# Antibody variants against a Boletales YCII-related protein

The antibody Fv covers a mostly helical surface of its target, a YCII-related domain-containing protein from Boletales. Alanines and leucines lie there among charged and polar side chains, with a few loop residues alongside. All structures and binding effects here come from computation, and none has been measured.

Target sequence: MSANSELSKFVVWAPDCTDEGALARRLAVRSSHLENANMLSKQGIVRTAGGVLTPDSADAAPSHRKFFGSCLIFEADSLEAVRQHVEEDVYYKTGVWDKEKLLILPILIATGLPPVVPS

Starting antibody: VH: EVQLVQSGAEVKKPGSSVKVSCKASGGSFGISLISWVRQAPGQGLEWMGVILPINDYTNYAQKFQGRVTITADESTSTAYMELSSLRSEDTAVYYCARQVFDLYTYDTLTYWGQGTLVTVSS VL: NFMLTQPHSVSESPGKTVTISCTRSSGSFRISHAQWYQQRPGSAPTTVIYDFKKRPSGVPDRFSGSIDSSSNSASLTISGLKTEDEADYYCQSFDVETLVLVFGGGTKLTVL

Folding the sequences together gives this model.
Amino acid sequence: MSANSELSKFVVWAPDCTDEGALARRLAVRSSHLENANMLSKQGIVRTAGGVLTPDSADAAPSHRKFFGSCLIFEADSLEAVRQHVEEDVYYKTGVWDKEKLLILPILIATGLPPVVPS
Amino acid sequence: EVQLVQSGAEVKKPGSSVKVSCKASGGSFGISLISWVRQAPGQGLEWMGVILPINDYTNYAQKFQGRVTITADESTSTAYMELSSLRSEDTAVYYCARQVFDLYTYDTLTYWGQGTLVTVSS
Amino acid sequence: NFMLTQPHSVSESPGKTVTISCTRSSGSFRISHAQWYQQRPGSAPTTVIYDFKKRPSGVPDRFSGSIDSSSNSASLTISGLKTEDEADYYCQSFDVETLVLVFGGGTKLTVL
Repeated sequence: MSANSELSKFVVWAPDCTDEGALARRLAVRSSHLENANMLSKQGIVRTAGGVLTPDSADAAPSHRKFFGSCLIFEADSLEAVRQHVEEDVYYKTGVWDKEKLLILPILIATGLPPVVPS
Repeated sequence: EVQLVQSGAEVKKPGSSVKVSCKASGGSFGISLISWVRQAPGQGLEWMGVILPINDYTNYAQKFQGRVTITADESTSTAYMELSSLRSEDTAVYYCARQVFDLYTYDTLTYWGQGTLVTVSS
Repeated sequence: NFMLTQPHSVSESPGKTVTISCTRSSGSFRISHAQWYQQRPGSAPTTVIYDFKKRPSGVPDRFSGSIDSSSNSASLTISGLKTEDEADYYCQSFDVETLVLVFGGGTKLTVL
């Protein structure tokens, strides 16, 4: 019997599309994506998230860092609830994220997550 | 500090072409979206097209498709807009507008060049 | 495609507050953010509001921006009006599918 106060946690691994327009789409809708992610974070639904960079970006100057995609940790009642949030995201709708490579997987958090901070 | 400096005013005859430059400083030129926007006398702002310099992605307003070419040179941090088959109604101030993306602070700011007056007269 | 509709002009006295509206005909300001530009006569536009409600460095905090999702509108509010605020103000958004930048028709602010 699951506890009513605990929600399952899920990782979303969302590589970007690789066509020439994908980066332009990401940059153009980025502020809308971040508004939604911040809203969900205040609600305790997105627990942490970030832009994923290519491996060669680790040693690169900031001007040479390149996006690979996004990674998010959700807390939700089900995988289906997370999928709904993902499909409502502007990055999904406008083809920034590669829908065929996107993964939504349950995750066991071993070392904790940042606390939910209402603002 | 981000600055955009455009080439000087030009007087052109109908049927000719003009190429306006926009030299950017500050921020990452390659991952900026650079738009060209014109303003005819007494009129509002009209978007012409955009380039993403890192991969030369371009998109043009349908009105200018076939007449406008936007290019960028990362080595000089300069964008160009070339408009061909000029007509008198192309008389306007042409602006470059650069959306600069801060990957760490998440800020997205638009900076404007000073404008380039192009006068098309017979 | 969509249109952004602004009032043609607004006026107000120094020290007062003015709000300039920008209504989007289709799509949502929640998906594609509003930007606001000030253009003084003879000058290039400058950004006064970006990313919905943020101010660039150097823009006074008397400039503020907001979005009302129910009316699908954005607003620029200028409090403590000064004569130097007299300018044309443009809102801008973009079409998420084509990345076309769409500008409103502009609002002439007169400070009397």

Numbering is sequential along each chain. Antibody residues are marked VH or VL; unmarked residues belong to the target. Each candidate is built from the baseline, the best design so far, and compared with it.

## VH Tyr106Trp / VL Ile31Gln

What's the likely effect of VH Tyr106Trp / VL Ile31Gln?

Prediction: Likely a large loss in binding.

In the baseline, VH Tyr106 in CDR-H3 rests against target Arg30 and Leu34, while VL Ile31 in CDR-L1 touches Val90 and makes a backbone hydrogen bond to Ser32. The candidate cannot be placed reliably. Either the bulkier ring or the polar glutamine could be responsible, and both are dropped.

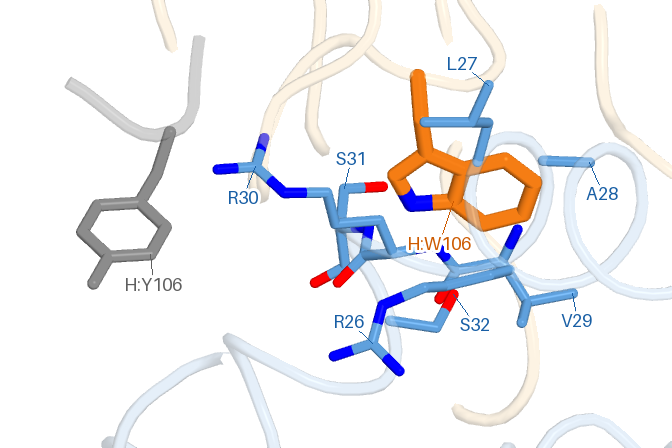
VH Tyr106Trp is overlaid on the baseline pose near target Arg26 through Ser32, with the old side chain gray, the new one orange and the target blue. Dashes in these pictures mark polar contacts in a single prediction; the discussion ignores those that don't recur across predictions.

## VH Leu103Arg

True or false: relative to the baseline, VH Leu103Arg would favor binding.

Prediction: False; it would strongly disfavor binding.

This CDR-H3 leucine grazes target Arg30. With arginine in its place, no dependable binding arrangement emerges, perhaps because two positive charges would meet. Leucine stays.

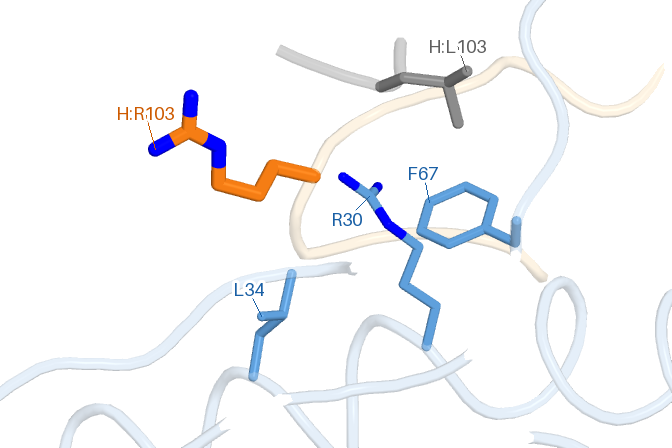
VH Leu103Arg is overlaid on the baseline pose beside target Arg30, Leu34 and Phe67.

## VH Phe101Tyr

If we swap in VH Phe101Tyr, does the antibody hold on any differently?

Prediction: Not really; about the same as before.

Either ring in this CDR-H3 position lies against target Leu27, so the hydroxyl appears to add little. Elsewhere, VL Arg30 gains a backbone hydrogen bond to target Ser32, and VL Phe94 loses Val29. The baseline is unchanged.

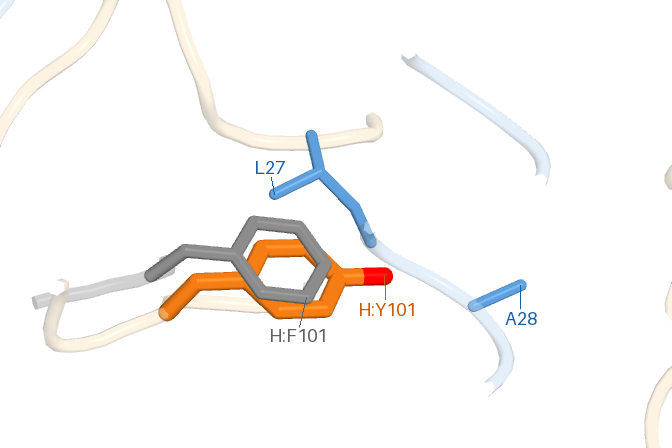
VH Phe101Tyr is shown with target Leu27 and Ala28.

## VH Thr108Asp

Would VH Thr108Asp bind more weakly than the baseline, or more strongly?

Prediction: Much more strongly, most likely.

Threonine in CDR-H3 scarcely reaches target Arg30, whereas aspartate forms a salt bridge with it. This charge pairing plausibly drives the gain. VH Tyr106 loses its contact with that arginine, and VL Arg30 adds a backbone hydrogen bond to target Ser32. This candidate becomes the baseline.

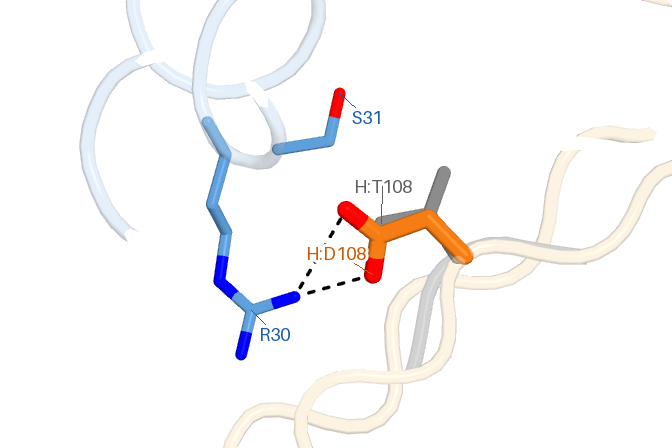
VH Thr108Asp is shown with target Arg30 and Ser31.

## VH Leu33Phe / VH Leu109Ile

What's the likely effect of VH Leu33Phe / VH Leu109Ile?

Prediction: Likely a gain in binding.

In CDR-H1, leucine touches target Ala28, while phenylalanine spreads across Ala24, Leu27 and Ala28. VH position 109 makes no lasting target contact with either side chain. Fuller coverage of the nonpolar helix face may outweigh VL contacts lost with target Val29, Ser31 and Val90, though neither replacement is tested alone. Both carry forward.

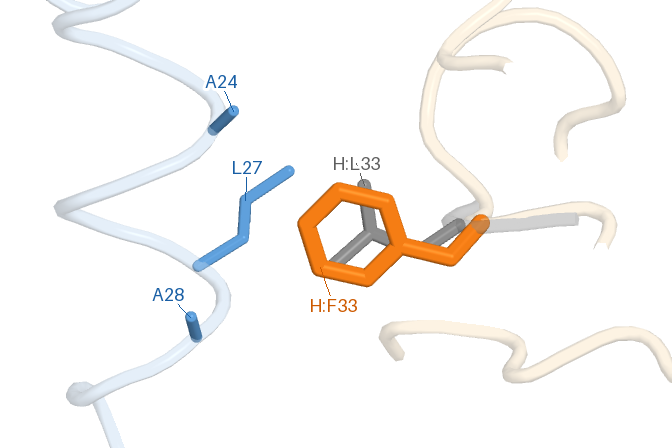
VH Leu33Phe is shown with target Ala24, Leu27 and Ala28.

## VH Leu103Trp

True or false: VH Leu103Trp would improve binding over the baseline.

Prediction: False; binding would be essentially unaffected.

The leucine now meets target Phe67. Tryptophan keeps that contact and also reaches Leu27 and Arg30. There seems to be room for a larger hydrophobic group, but the added contacts bring no clear benefit, so leucine remains.

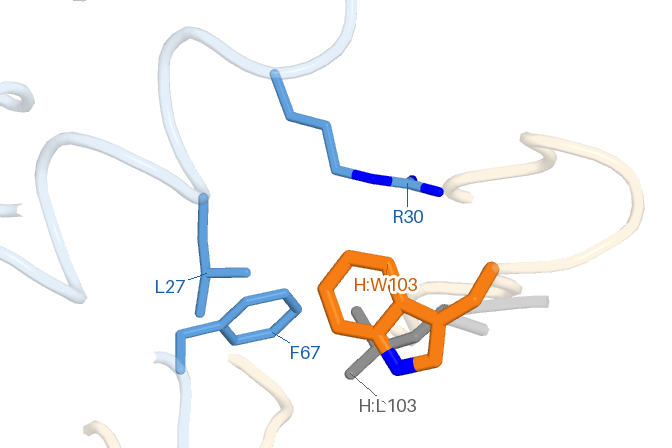
VH Leu103Trp is shown with target Leu27, Arg30 and Phe67.

## VL His33Arg

Does swapping in VL His33Arg change the antibody's hold?

Prediction: Not really; it holds much as before.

This CDR-L1 histidine hydrogen-bonds to target Ser31 and Glu35 and touches Ser32. Arginine instead forms a salt bridge with Glu35, while VL Arg30 loses its own. One arginine appears simply to take over from another, and the baseline stands.

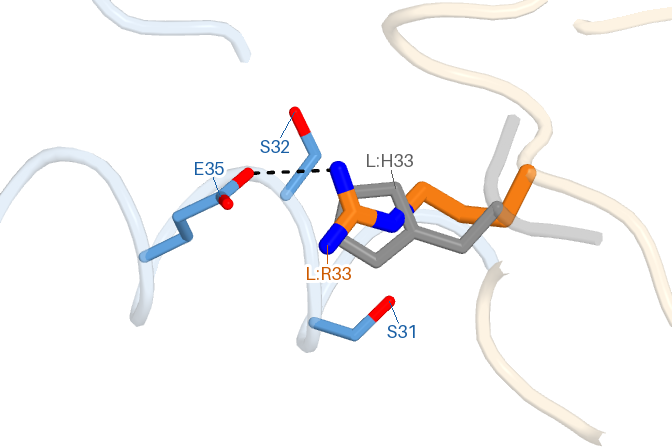
VL His33Arg is shown with target Ser31, Ser32 and Glu35.

## VH Ser28Thr

Would VH Ser28Thr weaken binding or strengthen it?

Prediction: Probably neither; the two are roughly equal.

Both small hydroxyl side chains in CDR-H1 touch Ser63 in a target loop. The extra methyl group finds no new partner, and serine is retained.

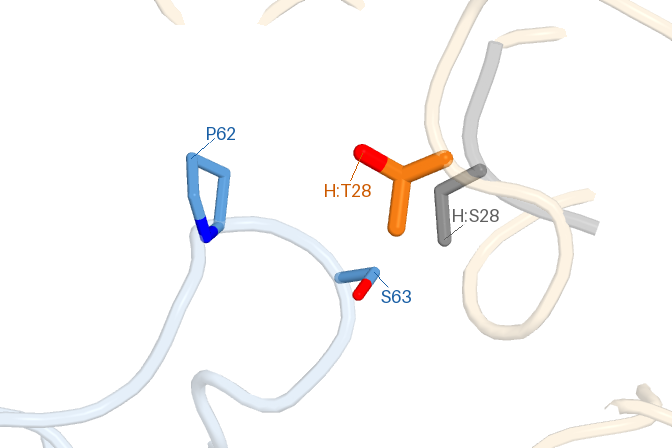
VH Ser28Thr is shown with target Pro62 and Ser63.

## VH Asp56Asn / VH Tyr57Asn

What's the likely effect of VH Asp56Asn / VH Tyr57Asn?

Prediction: Likely a large loss in binding.

In CDR-H2, VH Asp56 only brushes target Glu20, but VH Tyr57 covers Glu20, Gly21 and Ala24. Neither asparagine keeps a stable contact, and the antibody sits differently. Losing the ring may remove a support, although the charge change could also matter. Neither is kept.

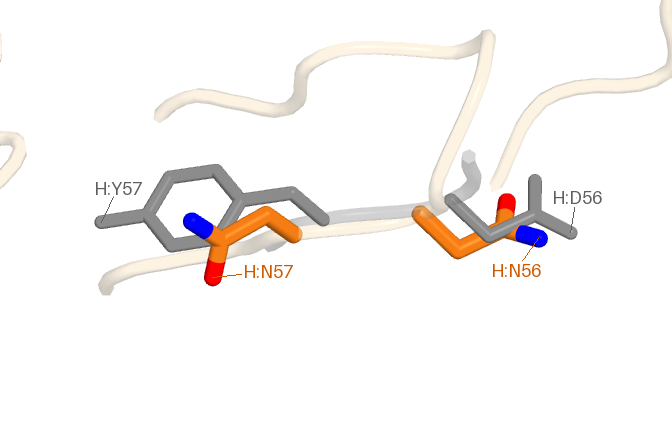
VH Asp56Asn / VH Tyr57Asn is shown with the baseline overlaid on the new pose and no target residue near enough to draw.

## VH Tyr104Asp / VH Asp108Tyr

True or false: VH Tyr104Asp / VH Asp108Tyr would favor binding.

Prediction: False; it would sharply disfavor binding.

VH Tyr104 hydrogen-bonds to target Arg65, and VH Asp108 pairs with Arg30. Exchanging them leaves the antibody's placement uncertain. CDR-H3 keeps its net charge, which suggests that the location of acid and ring matters. The baseline stays.

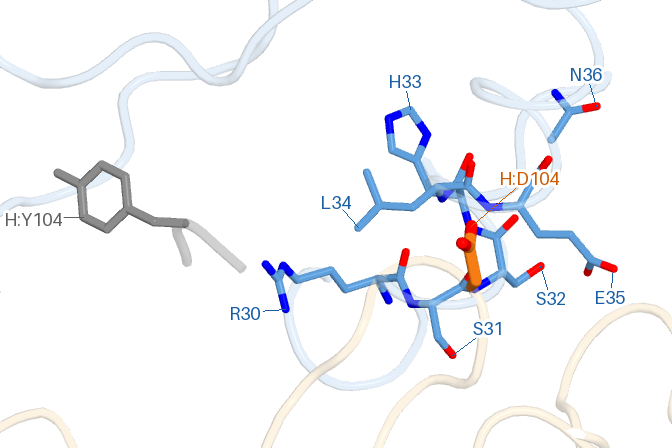
VH Tyr104Asp is overlaid on the baseline pose near target Arg30 through Asn36.

## VH Asn55Phe / VL Phe52Arg

With VH Asn55Phe / VL Phe52Arg, does the antibody hold on any differently?

Prediction: Yes, it loses much of its hold.

The CDR-H2 replacement trades a hydrogen bond to the target Glu20 backbone for nonpolar contact with Leu23. In CDR-L2, ring contact with Glu35 becomes a salt bridge, while VL Arg30 loses its bridge and VL His33 loses some packing. The new contacts may not repay those displaced, and the pair is dropped.

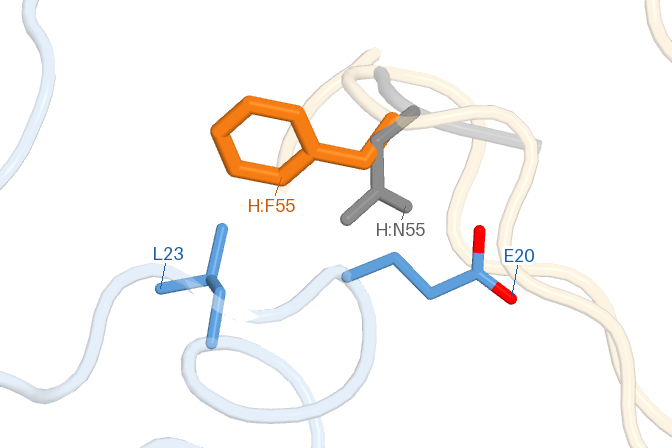
VH Asn55Phe is shown with target Glu20 and Leu23.

## VH Tyr106Asp / VL Ser32Ala

Would VH Tyr106Asp / VL Ser32Ala bind more weakly or more strongly?

Prediction: More strongly, most likely.

The tyrosine leans on target Leu34, whereas aspartate only skims Arg30, Leu34 and Asn38. VL position 32 has no persistent contact before or after. VH Thr105 gains a backbone hydrogen bond to target Arg30 and VL Ile31 regains Val90, but VH Asp108 loses its salt bridge. Extra negative charge near the arginine may help, yet these mixed changes do not clearly explain the gain. Both replacements join the baseline.

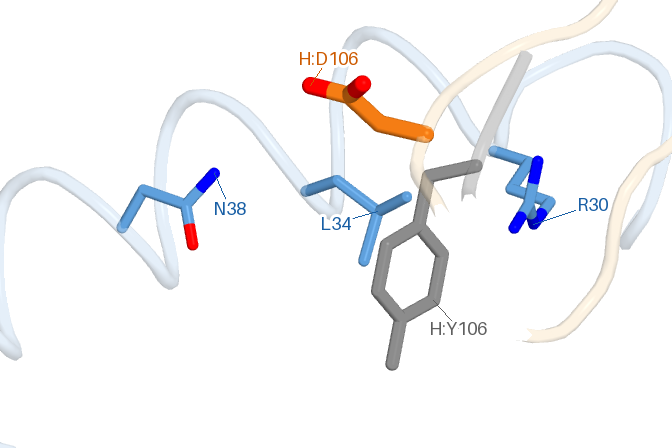
VH Tyr106Asp is shown with target Arg30, Leu34 and Asn38.

## VL Arg30Lys / VL Phe94Asn

What's the likely effect of VL Arg30Lys / VL Phe94Asn?

Prediction: Likely a large drop in binding.

Lysine preserves the backbone hydrogen bond to target Ser32 but, despite its charge, loses the Glu35 salt bridge. In CDR-L3, phenylalanine covers Ala28 and Val29, while asparagine hardly reaches Ala28. Either loss could matter, and neither replacement is kept.

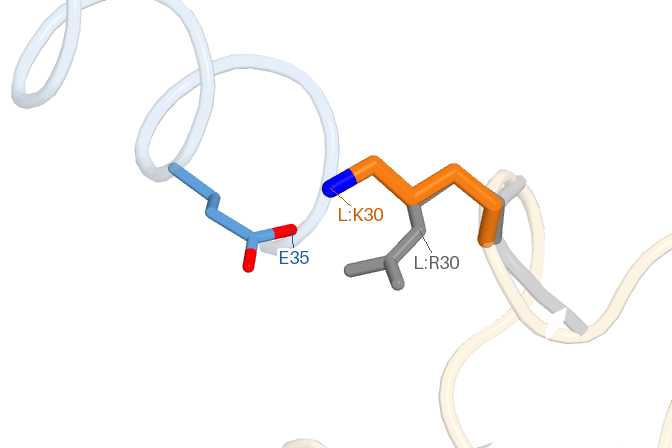
VL Arg30Lys is shown with target Glu35.

## VH Phe101Leu / VL Phe94Trp

True or false: VH Phe101Leu / VL Phe94Trp would favor binding.

Prediction: False; it would disfavor binding.

Leucine still meets target Leu27. Tryptophan keeps Ala28 but loses Val29, which VL Val96 picks up. A poorer fit at either position is plausible even though both remain hydrophobic. The phenylalanines stay.

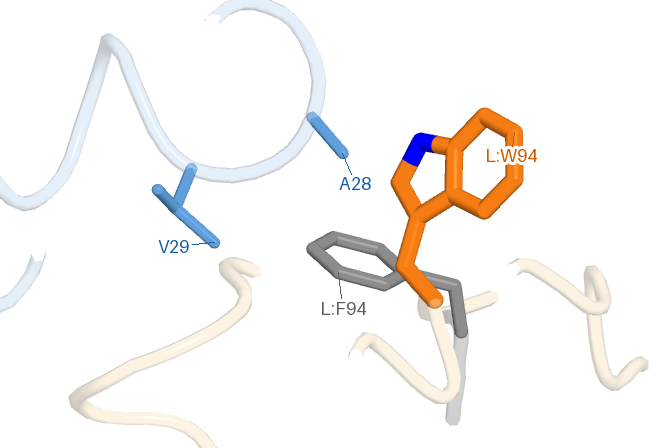
VL Phe94Trp is shown with target Ala28 and Val29.

## VH Leu103Val

If we swap in VH Leu103Val, does the hold change?

Prediction: Yes, it loosens.

The shorter valine gives up leucine's contact with target Phe67 and only grazes Arg30; VL Ile31 also loses Val90. With tryptophan tolerated and arginine disfavored, this position seems to need both reach and hydrophobicity. Leucine is retained.

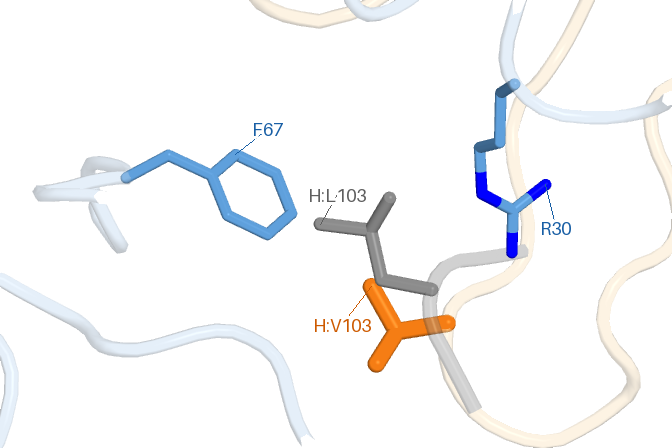
VH Leu103Val is shown with target Arg30 and Phe67.

## VH Tyr57Thr

Would VH Tyr57Thr make binding weaker or stronger?

Prediction: Weaker, most likely.

Threonine hydrogen-bonds to the target Glu20 backbone but gives up tyrosine's coverage of Gly21 and Ala24, and VL Leu99 loses Arg25. Such small helix residues probably offer a flat surface better suited to a ring. Tyrosine stays.

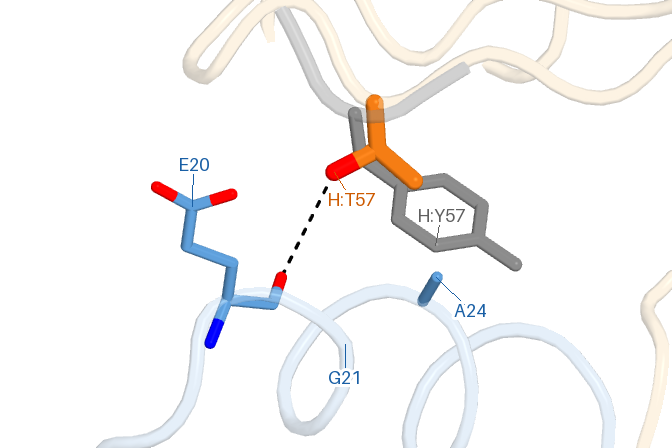
VH Tyr57Thr is shown with target Glu20, Gly21 and Ala24.

## VH Tyr57Lys / VH Asp108Tyr

What's the likely effect of VH Tyr57Lys / VH Asp108Tyr?

Prediction: Likely a large loss in binding.

Lysine loses the contacts with target Gly21 and Ala24. At VH position 108, light contact with Arg30 and Ser31 gives way to a ring against Leu27 and Ala28. The antibody shifts, and VH Ile31, VH Phe33 and VH Leu52 lose contacts on that patch, suggesting that the new ring competes with them. The pair is dropped.

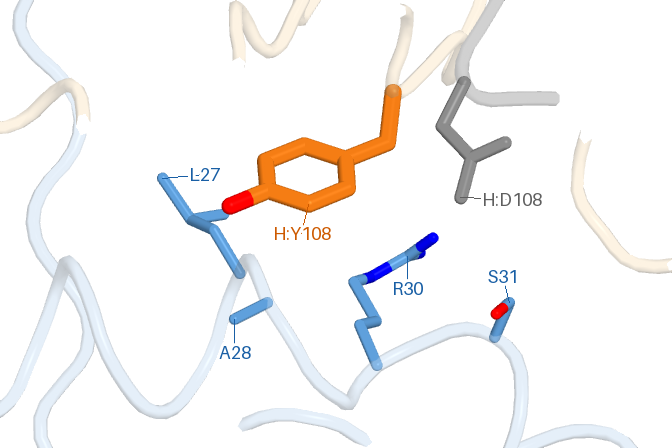
VH Asp108Tyr is shown with target Leu27, Ala28, Arg30 and Ser31.

## The resulting design

The best design overall carries VH Leu33Phe / VH Tyr106Asp / VH Thr108Asp / VH Leu109Ile / VL Ser32Ala. It is predicted to bind far better than the start, and its interface is modelled with confidence.

Final antibody: VH: EVQLVQSGAEVKKPGSSVKVSCKASGGSFGISFISWVRQAPGQGLEWMGVILPINDYTNYAQKFQGRVTITADESTSTAYMELSSLRSEDTAVYYCARQVFDLYTDDDITYWGQGTLVTVSS VL: NFMLTQPHSVSESPGKTVTISCTRSSGSFRIAHAQWYQQRPGSAPTTVIYDFKKRPSGVPDRFSGSIDSSSNSASLTISGLKTEDEADYYCQSFDVETLVLVFGGGTKLTVL

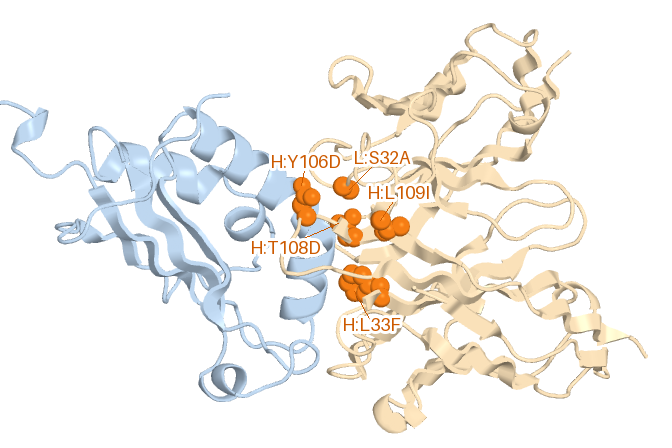
The whole complex shows the target in pale blue and the antibody in pale orange, with side chains that differ from the start as orange spheres.

## What this target wants from a binder

The predictions favor aromatic and hydrophobic coverage of the target helix from Gly21 to Val29, supplied by VH Phe33, VH Leu52, VH Tyr57, VH Phe101 and VL Phe94. At VH position 103, they favor a hydrophobic side chain long enough to reach target Phe67.

Near target Arg30, they favor an acidic CDR-H3 that offers backbone hydrogen bonds. VH Asp108 has the clearest support, although its salt bridge is absent from the final model. The favored design also meets target Glu35 with VL Arg30, VL His33 and VL Phe52, and keeps hydrogen bonds from VH Asn55 and VH Tyr104 to the target's loops.

The predictions argue against arginine or valine at VH position 103 and against removing the ring at VH position 57. Paired replacements also caution, less directly, against tyrosine at VH position 108 and against changing VL Phe94. Another arginine beside target Glu35 is expected to displace the existing salt bridge without improving binding.